User: The target is a bacterial UPF0489 domain-containing protein, possibly just one domain of it.

Target sequence: MDYYKGFFIDKPVGNNVFSYDKRKQKNIYVPPLKEGNIEDVKVGKNIVFSEVEDGIEINALGLEYFIKYSFGEKDIYIFDNHNHAFYFWIKSLKRGKFKRGIKLVHIDQHKDMREPDDYIKDIDDLENVFKYTNFNLNVGNFIRPALELGVFSDVIILDNLSSFSLDIDEEFVLDIDLDIFSEDMNYIDYDLKIDKIKELIDKSNVVTIATSPFFIEQNYAINVLNEIFKKI

Starting minibinder: MSRASSRWRRLLRENPRLARLFRRLKQRLGFSKEDELKFRRFVFEFRKEYGKGASLKPLLYEYLERFYGSADFADEFFR

A model of the two together, with the target as the first chain:
């Protein structure tokens, strides 16, 4: 069991900041982590992201559980809101899964490299990292702290047709936002995205995958996830 | 089946030129998810004020001035 035990955020912090004063839904859920496989990834019952759009409150369900899926030397973390990647990167670093200064390969329609309000001082205490991830970071600002800490030396972003053609021949941590499969990104061929993602997963020992509620429909995101891990 | 699909996705489907502008903005300006939420809100507010048929050029100029402090490079999105 991890610090992710299932809890609510009811203050305007973390991912709960967006349009907080305008929403009737004042809390959001953070699902628990469990070890499992891809088939264990399911839409949950609780709202994990809430926003007001054109005067209408939109409440997005997330996952029932975050899943750690491990085989061989590979650890794969699957979660809903993308900022949780920061916690799992630090946890993996502290467990010796990669060395400081590795490259990050980031597959996302967003770059999510805005500066957070505050930078974490150190990563010695994993509980402090957990609190920082959930109460200080949001879905748009979780990469900068990892760069500032020297966890990653650089970020290679795959977000367009040209960048999906890049050959990556160095060691990397792979970070995938499934919203790359949203309708907004249909101009990049579906099979091209699937094939590239499968290739990169094979080359990486630490993979973080966000289902990104609100930015992509969760049943579709889970269907894409199952296609990515489908064996031929 | 975009059940959680926002009014945003419907808007983009109905307005291909806006969809293209949005895509190019995300690339050029390096949108975070937060930047996208701000842009969505701005577009809906702009359309309420100036109507659903409002031109994209004034929309982009106002957006860039308000959120980036300058619209000097706005014209590159219309070439």
């Amino acid at each position: 069991m991890d610090y992710y035990k299932g809890f609510f955020i009811d203050k305007p912090v973390g991912n709960n900041v967006f349009s907080y004063d305008k929403r009737k839904q004042k809390n959001i859920y953070v699902p628990p982590l469990k070890e499992g496989n891809i088939e264990d990834v399911k839409v949950g019952k609780n709202i994990v992201f809430s926003e007001v759009e054109d005067g209408i409150e939109i409440n997005a369900l997330g996952l029932e559980y975050f899943i750690k899926y491990s085989f061989g030397e590979k650890d794969i973390y699957i979660f809903d809101n993308h900022n949780h990647a920061f916690y799992f990167w630090i946890k993996s670093l502290k467990r010796g899964k990669f060395k400081r200064g590795i490259k990050l390969v980031h597959i996302d329609q967003h770059k999510d490299m805005r500066e957070p309000d505050d930078y974490i001082k150190d990563i010695d205490d994993l509980e402090n990292v957990f609190k920082y991830t959930n109460f200080n970071l949001n879905v748009g600002n979780f990469i900068r702290p990892a760069l500032e800490l020297g966890v990653f030396s650089d970020v290679i972003i795959l977000d367009n047709l040209s960048s999906f053609s890049l050959d990556i021949d160095e060691e990397f941590v792979l970070d995938i936002d499934l919203d790359i499969f949203s309708e907004d990104m249909n101009y990049i061929d579906y099979d091209l995205k699937i094939d590239k993602i499968k290739e990169l997963i094979d080359k990486s020992n630490v993979v973080t995958i966000a289902t990104s509620p609100f930015f992509i429909e969760q049943n579709y995101a889970i269907n894409v996830l199952n296609e990515i891990f489908k064996k031929i | 089946m975009s059940r959680a699909s926002s009014r945003w996705r419907r808007l983009l489907r109905e307005n291909p030129r806006l969809a293209r502008l949005f895509r190019r903005l995300k690339q050029r300006l390096g949108f975070s998810k937060e930047d996208e939420l701000k842009f969505r809100r701005f577009v809906f507010e702009f359309r309420k004020e100036y109507g659903k048929g409002a031109s994209l050029k004034p929309l982009l100029y106002e957006y860039l001035e308000r959120f980036y402090g300058s619209a000097d490079f706005a014209d590159e999105f219309f070439r």

How does the binder sit?

Model: All structures and binding effects here are computed, and none is measured. Binder helix 3 makes most of the contact. Its K33 reaches the target's acidic D108, D112 and D177, its L37 lies against target F18, F49, F214 and F215, and its R40 and R41 pair with target E53 and E51. Arginines on helix 1 meet target D54, E183 and D184, while helix 2 touches target Q109 and Y187.

User: What does R9M do in binder helix 1?

Model: It is predicted to strengthen binding, and becomes the current lead. Arginine forms a salt bridge with target D184 and a hydrogen bond to the target's F215 backbone, whereas methionine simply packs against D184. Binder E36 also no longer sits near D184, so eased repulsion may help offset the lost bonds.

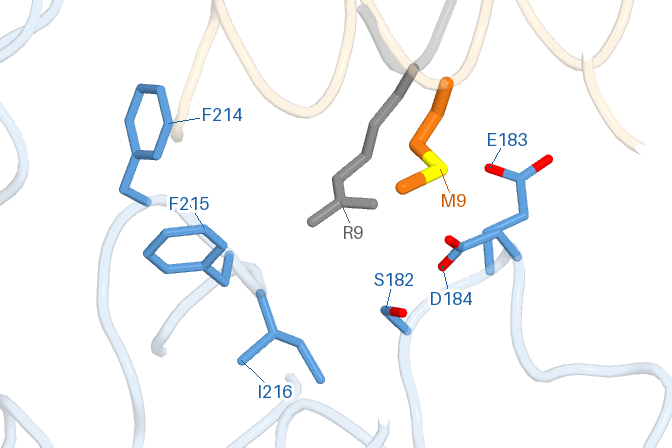
R9M near target E183, D184 and F215, with the old side chain gray, the new one orange and target residues blue. These views use one predicted model apiece and draw its polar contacts as dashes; the description keeps to bonds found in a majority of the models.

User: And R7S/K26I/K48R?

Model: The predicted effect is neutral, so the current lead stays. S7 gives up a salt bridge to target D54, and I26 trades polar bonds with target Q109 and D184 for packing on Q109. Position 48 only grazes D54 either way. The lost bonds seem dispensable here.

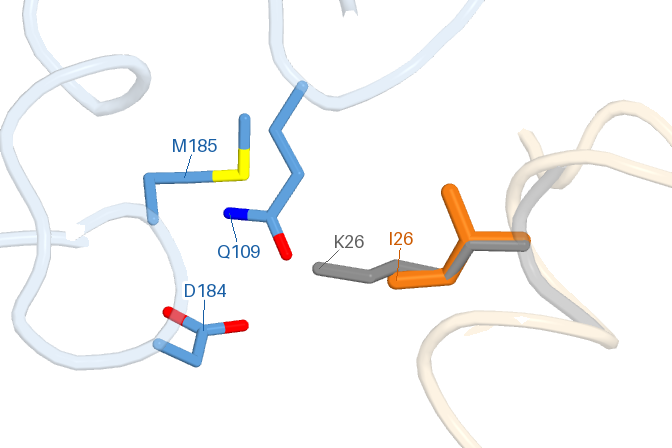
K26I beside target Q109, D184 and M185.

User: What about R13W/E34H?

Model: This variant underperforms badly in silico. In helix 1, R13 pairs with target E183, but tryptophan finds no lasting partner. H34 rests on target F18 as glutamate does, and binder R7 loses target D54. The missing charge pairs may matter, though neither substitution is tested alone.

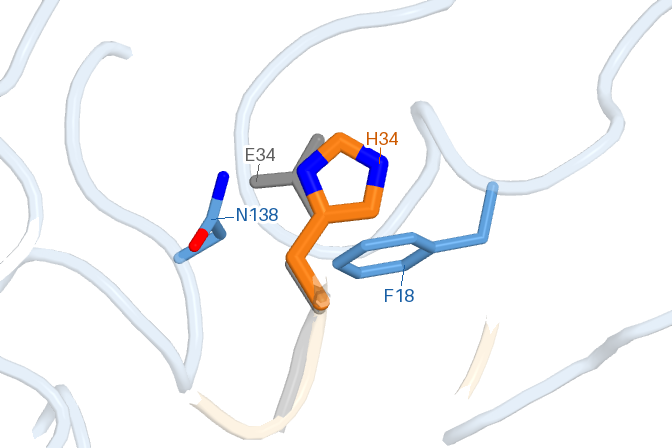
E34H beside target F18 and N138.

User: How does R7L/R40Q fare?

Model: It is a large predicted loss. L7 swaps the salt bridge with target D54 for packing on target E53 and I56, while Q40 in helix 3 loses its bridge to E53. Since serine is tolerated at position 7, the shorter, uncharged Q40 is the likelier cause.

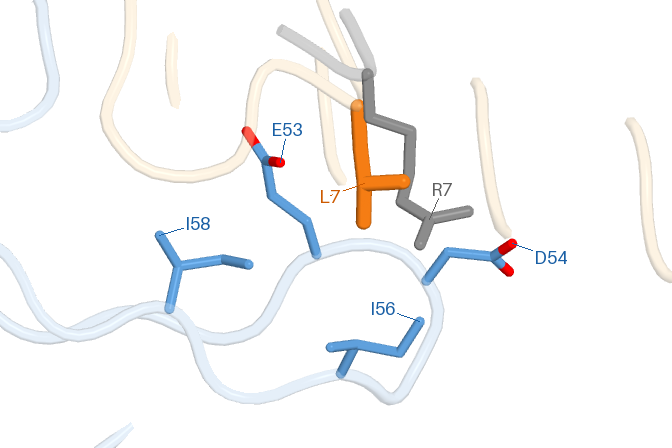
R7L among target E53, D54, I56 and I58.

User: What about A4G/S5N, in the binder's N-terminal loop?

Model: Predicted binding is essentially unchanged, and the variant is not kept. A4's packing and S5's hydrogen bond with target F214 both disappear, while binder R3 settles against target E183. This loop seems able to rearrange at little cost.

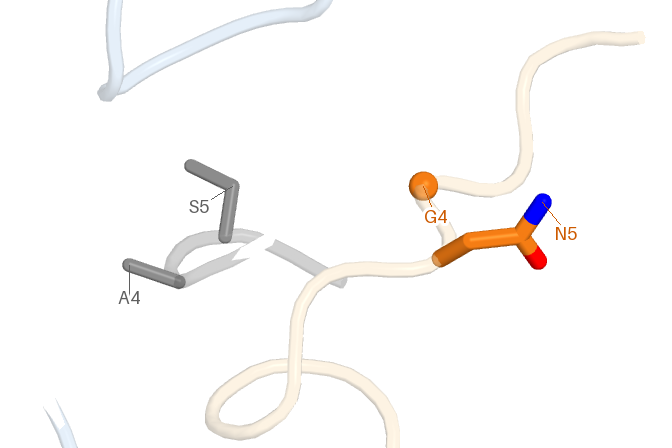
A4G/S5N, with the old binder laid onto the new pose and no target residue close enough to draw.

User: And S5A/K26L/E36K?

Model: The predicted effect is strongly negative, and no reliable pose emerges. In the current lead, S5 bonds to target F214, K26 to target Q109 and D184, and E36 to target H110. Positions 5 and 26 tolerate other changes, so suspicion falls on reversing the charge at 36.

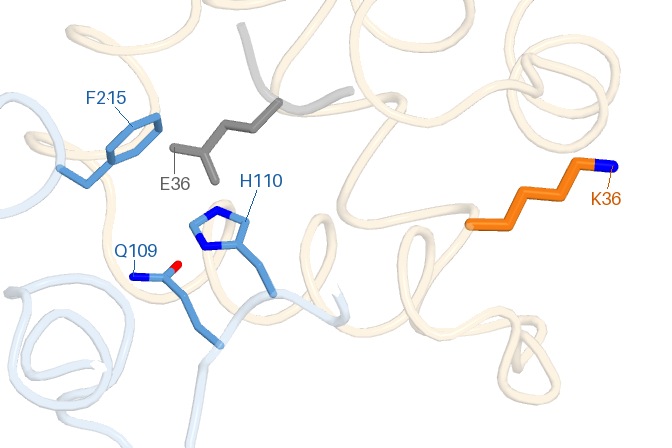
E36K near target Q109, H110 and F215, with the variant laid onto the earlier design's pose.

User: What does Q27K/D35Q do?

Model: It is predicted to weaken binding sharply. Q27 in helix 2 hydrogen-bonds to the backbone of target D159, whereas lysine only brushes target N160. Q35 still touches target R114 but lacks the charge for D35's salt bridge. Either loss could be responsible.

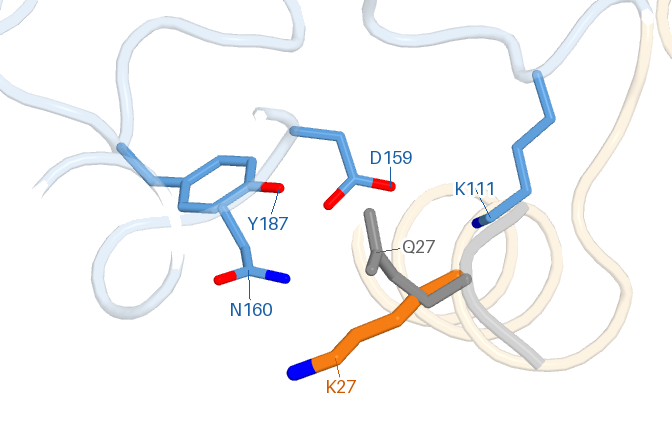
Q27K near target K111, D159, N160 and Y187.

User: How about R3P/R7P?

Model: This variant outperforms the current lead in silico and replaces it. R3 hardly reaches target I58, but P3 packs against target I58, N59, A60 and F214. P7 exchanges the D54 salt bridge for packing on target E53, D54, I56 and I58. Compact, nonpolar rings plausibly suit this partly hydrophobic strand surface, and may also stiffen the binder's N-terminus.

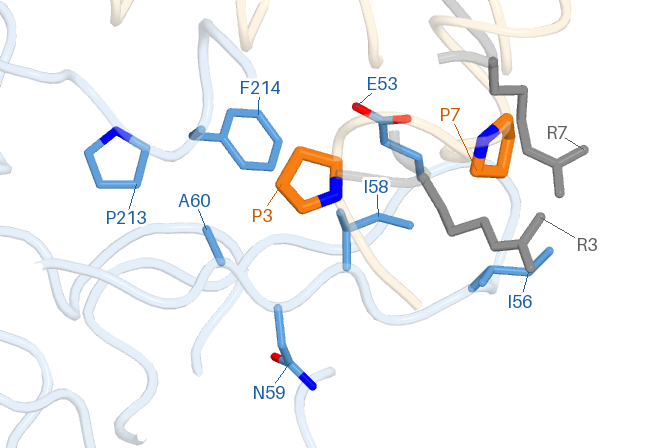
R3P/R7P against target E53, I56, I58, A60 and F214.

User: And L12Y/F44Q?

Model: The result is a large predicted loss. Position 12 in helix 1 only skims target D184 with either residue. In helix 3, F44 covers target E53 and D54, while glutamine keeps only D54, and binder P3 slips off target I58 and A60. Losing nonpolar cover over E53 may unsettle this edge.

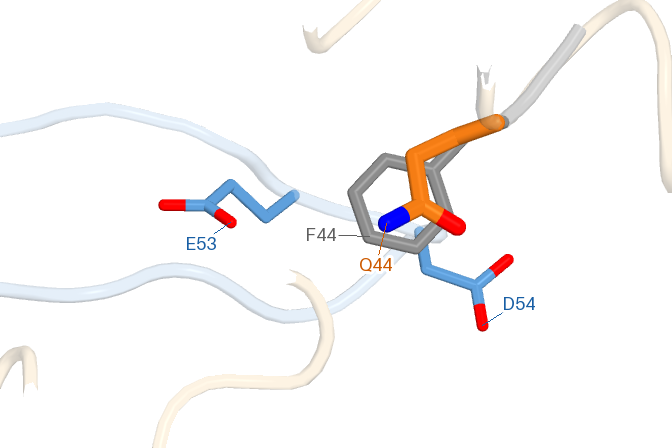
F44Q beside target E53 and D54.

User: What about Q27K/L37I/R40Q?

Model: It underperforms by a wide margin in silico. I37 keeps leucine's aromatic neighbors and adds target E51. However, K27 loses hydrogen bonds to target D159 and N160, and Q40 loses the bridge to target E53. Both recur from earlier losing variants, making them likelier causes than I37.

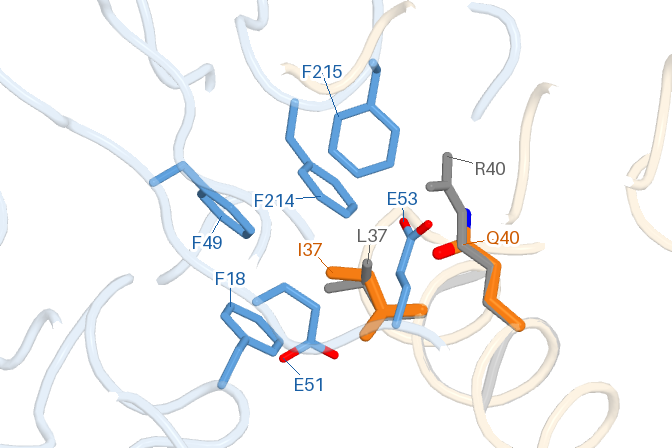
L37I/R40Q near target F18, F49, E53, F214 and F215.

User: How does E36D/L37I/K48A/R79Q compare?

Model: It is a predicted gain and becomes the current lead. D36 keeps the hydrogen bond to target H110, and I37 lies against the same target phenylalanines as leucine. Positions 48 and 79 have no stable target contact before or after. With the contacts unchanged, the gain is unexplained.

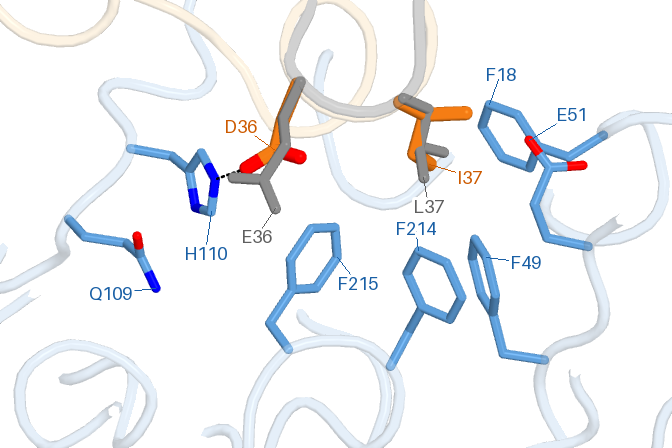
L37I/E36D near target F18, F49, H110, F214 and F215.

User: And A19L/G30D/F44V?

Model: The predicted effect is positive, and this is now the current lead. L19 in helix 2 reaches target D184, which alanine does not, while binder F22 and R23 also engage D184. In the following loop, D30 adds a salt bridge with target K111. V44 keeps nonpolar contact with target E53, though it leaves D54. The new contacts may outweigh the losses, which include binder R40's bridge to E53, so that bridge is apparently not essential.

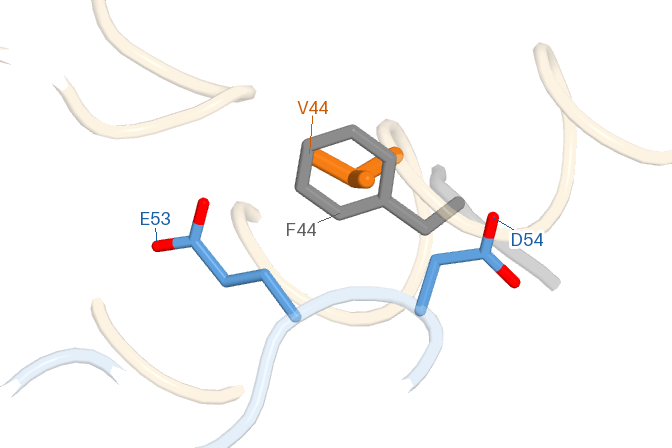
F44V beside target E53 and D54.

User: What does P3E/R23Q/K33T/E45Y do?

Model: Binding is predicted to weaken greatly, with no dependable pose. In the current lead, P3 packs on target I58, A60 and F214, R23 bonds to target D184 and N186, and E45 touches target D54. K33T is the chief suspect, since short, neutral threonine cannot replace lysine's bridges to target D108, D112 and D177, but the other substitutions may contribute.

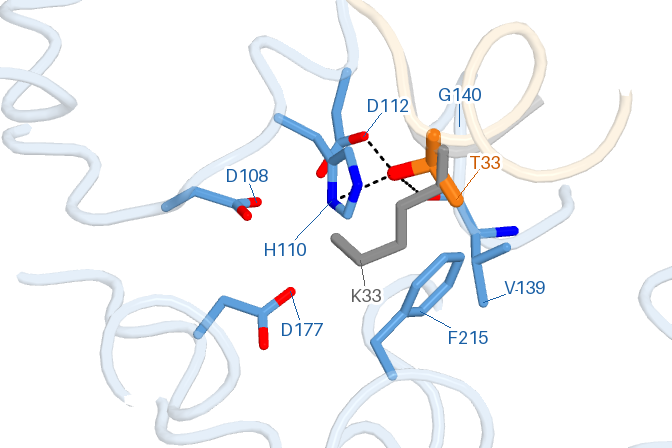
K33T near target D108, H110, D112 and D177.

User: How about L19A/K26R/D36E/Y68R?

Model: It underperforms in silico. A19 loses contact with target D184, as do binder F22 and R23. R26 keeps target Q109 and adds a backbone bond with target K111, but drops the D184 salt bridge. E36 sits near the like-charged D184, and R68 in helix 4 near target R114. Looser packing and repulsion could both contribute.

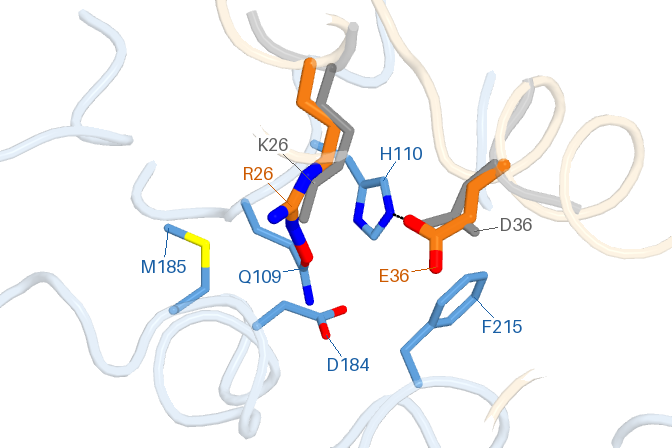
K26R/D36E near target Q109, H110, D184 and F215.

User: And F22Y alone?

Model: The predicted effect is negligible, so the current lead stands. Either ring packs against target D184 from helix 2, and the added hydroxyl finds no hydrogen bond to the target.

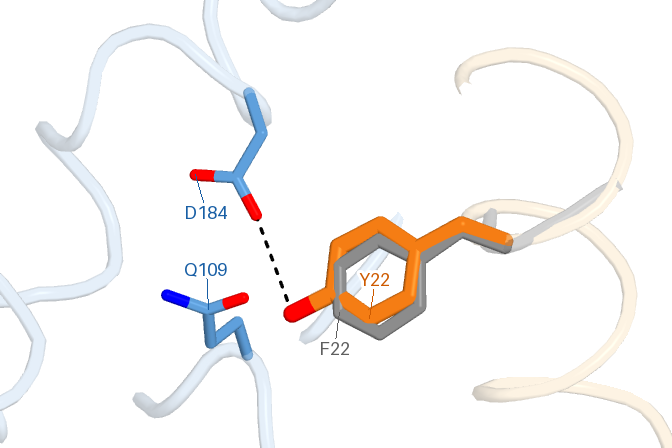
F22Y beside target Q109 and D184.

User: What about G53D/S55D?

Model: It performs about equally in silico and is not carried forward. Neither binder loop position holds a target contact before or after, so the added charges probably face solvent.

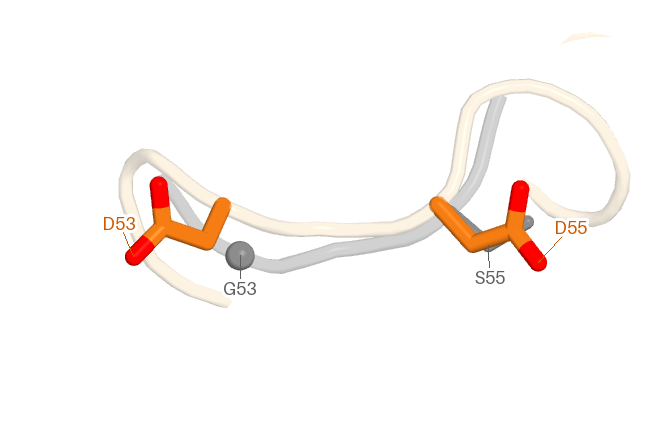
G53D/S55D, with no target residue close enough to draw.

User: How does F22E/Q27Y/S32H fare?

Model: It brings a steep predicted loss. E22 puts a negative charge beside target D184, and Y27 loses the hydrogen bonds to target D159 and N160. In the loop, H32 bonds to the backbone of target D112 and M113 but leaves serine's contact with target G140, and binder D30 loses its bridge to target K111. Repulsion and lost bonds plausibly outweigh the additions.

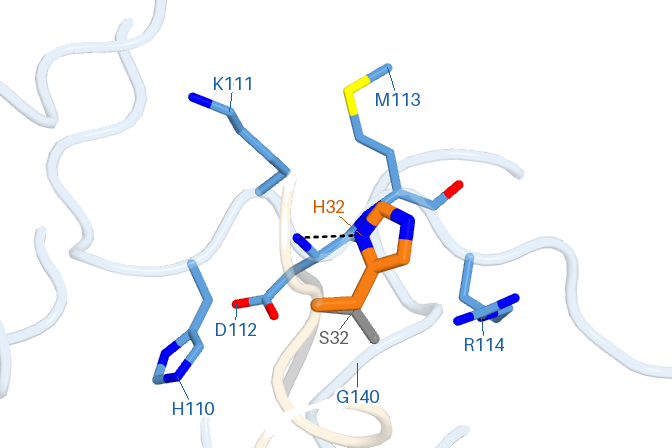
S32H among target K111, D112, M113, R114 and G140.

User: And S2P/E49K?

Model: This is predicted to weaken binding. Position 2 shifts from grazing target I58 and N59 to grazing target Y220, and binder M1 loses its packing on target I56 and I58 and its backbone bond with N59. Binder position 49 has no steady contact either way, so proline may be pulling the N-terminus off the target strand.

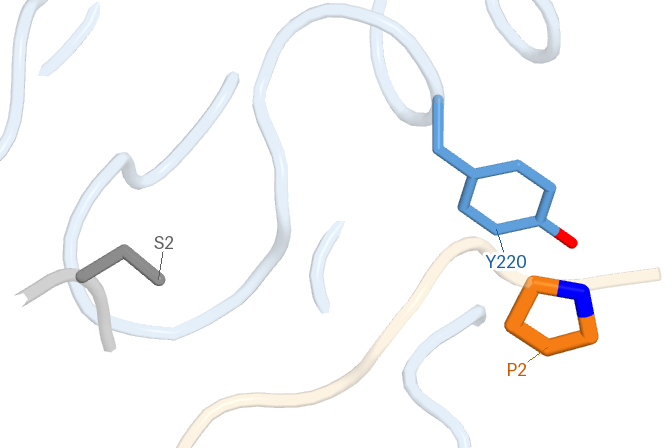
S2P near target Y220, with the old binder laid onto the new pose.

User: Which design is best overall?

Model: The one carrying R3P/R7P/R9M/A19L/G30D/E36D/L37I/F44V/K48A/R79Q. It far outperforms the start in silico, with a confidently predicted interface.

Final sequence: MSPASSPWMRLLRENPRLLRLFRRLKQRLDFSKEDDIKFRRFVVEFRAEYGKGASLKPLLYEYLERFYGSADFADEFFQ

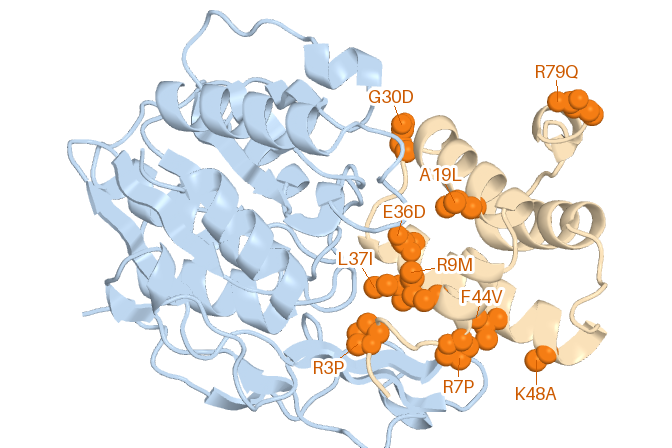
The final complex, with the target pale blue, the binder pale orange and side chains that differ from the start as orange spheres.

User: What does this target want from a binder?

Model: The predictions favor a helix 3 with lysine at 33 for the target's aspartate cluster, aspartate at 35 for target R114, an acid at 36 for target H110, and a branched hydrophobe at 37 for the target's phenylalanines. They also favor keeping arginine at 40 and a nonpolar residue at 44, over target E53.

Around that core, they favor prolines at binder positions 3 and 7 on the target's I56 and I58 surface, methionine at 9, and arginine at 13 for target E183. Leucine at 19 and an aromatic ring at 22 cover target D184, glutamine at 27 bonds to target D159 and N160, and aspartate at 30 pairs with target K111.

Most of these preferences are inferred from combined substitutions. With that caution, the predictions argue against like charges near target D184 or R114, replacing binder K33 or Q27, lysine at 36, glutamine at 40 or 44, and proline at 2.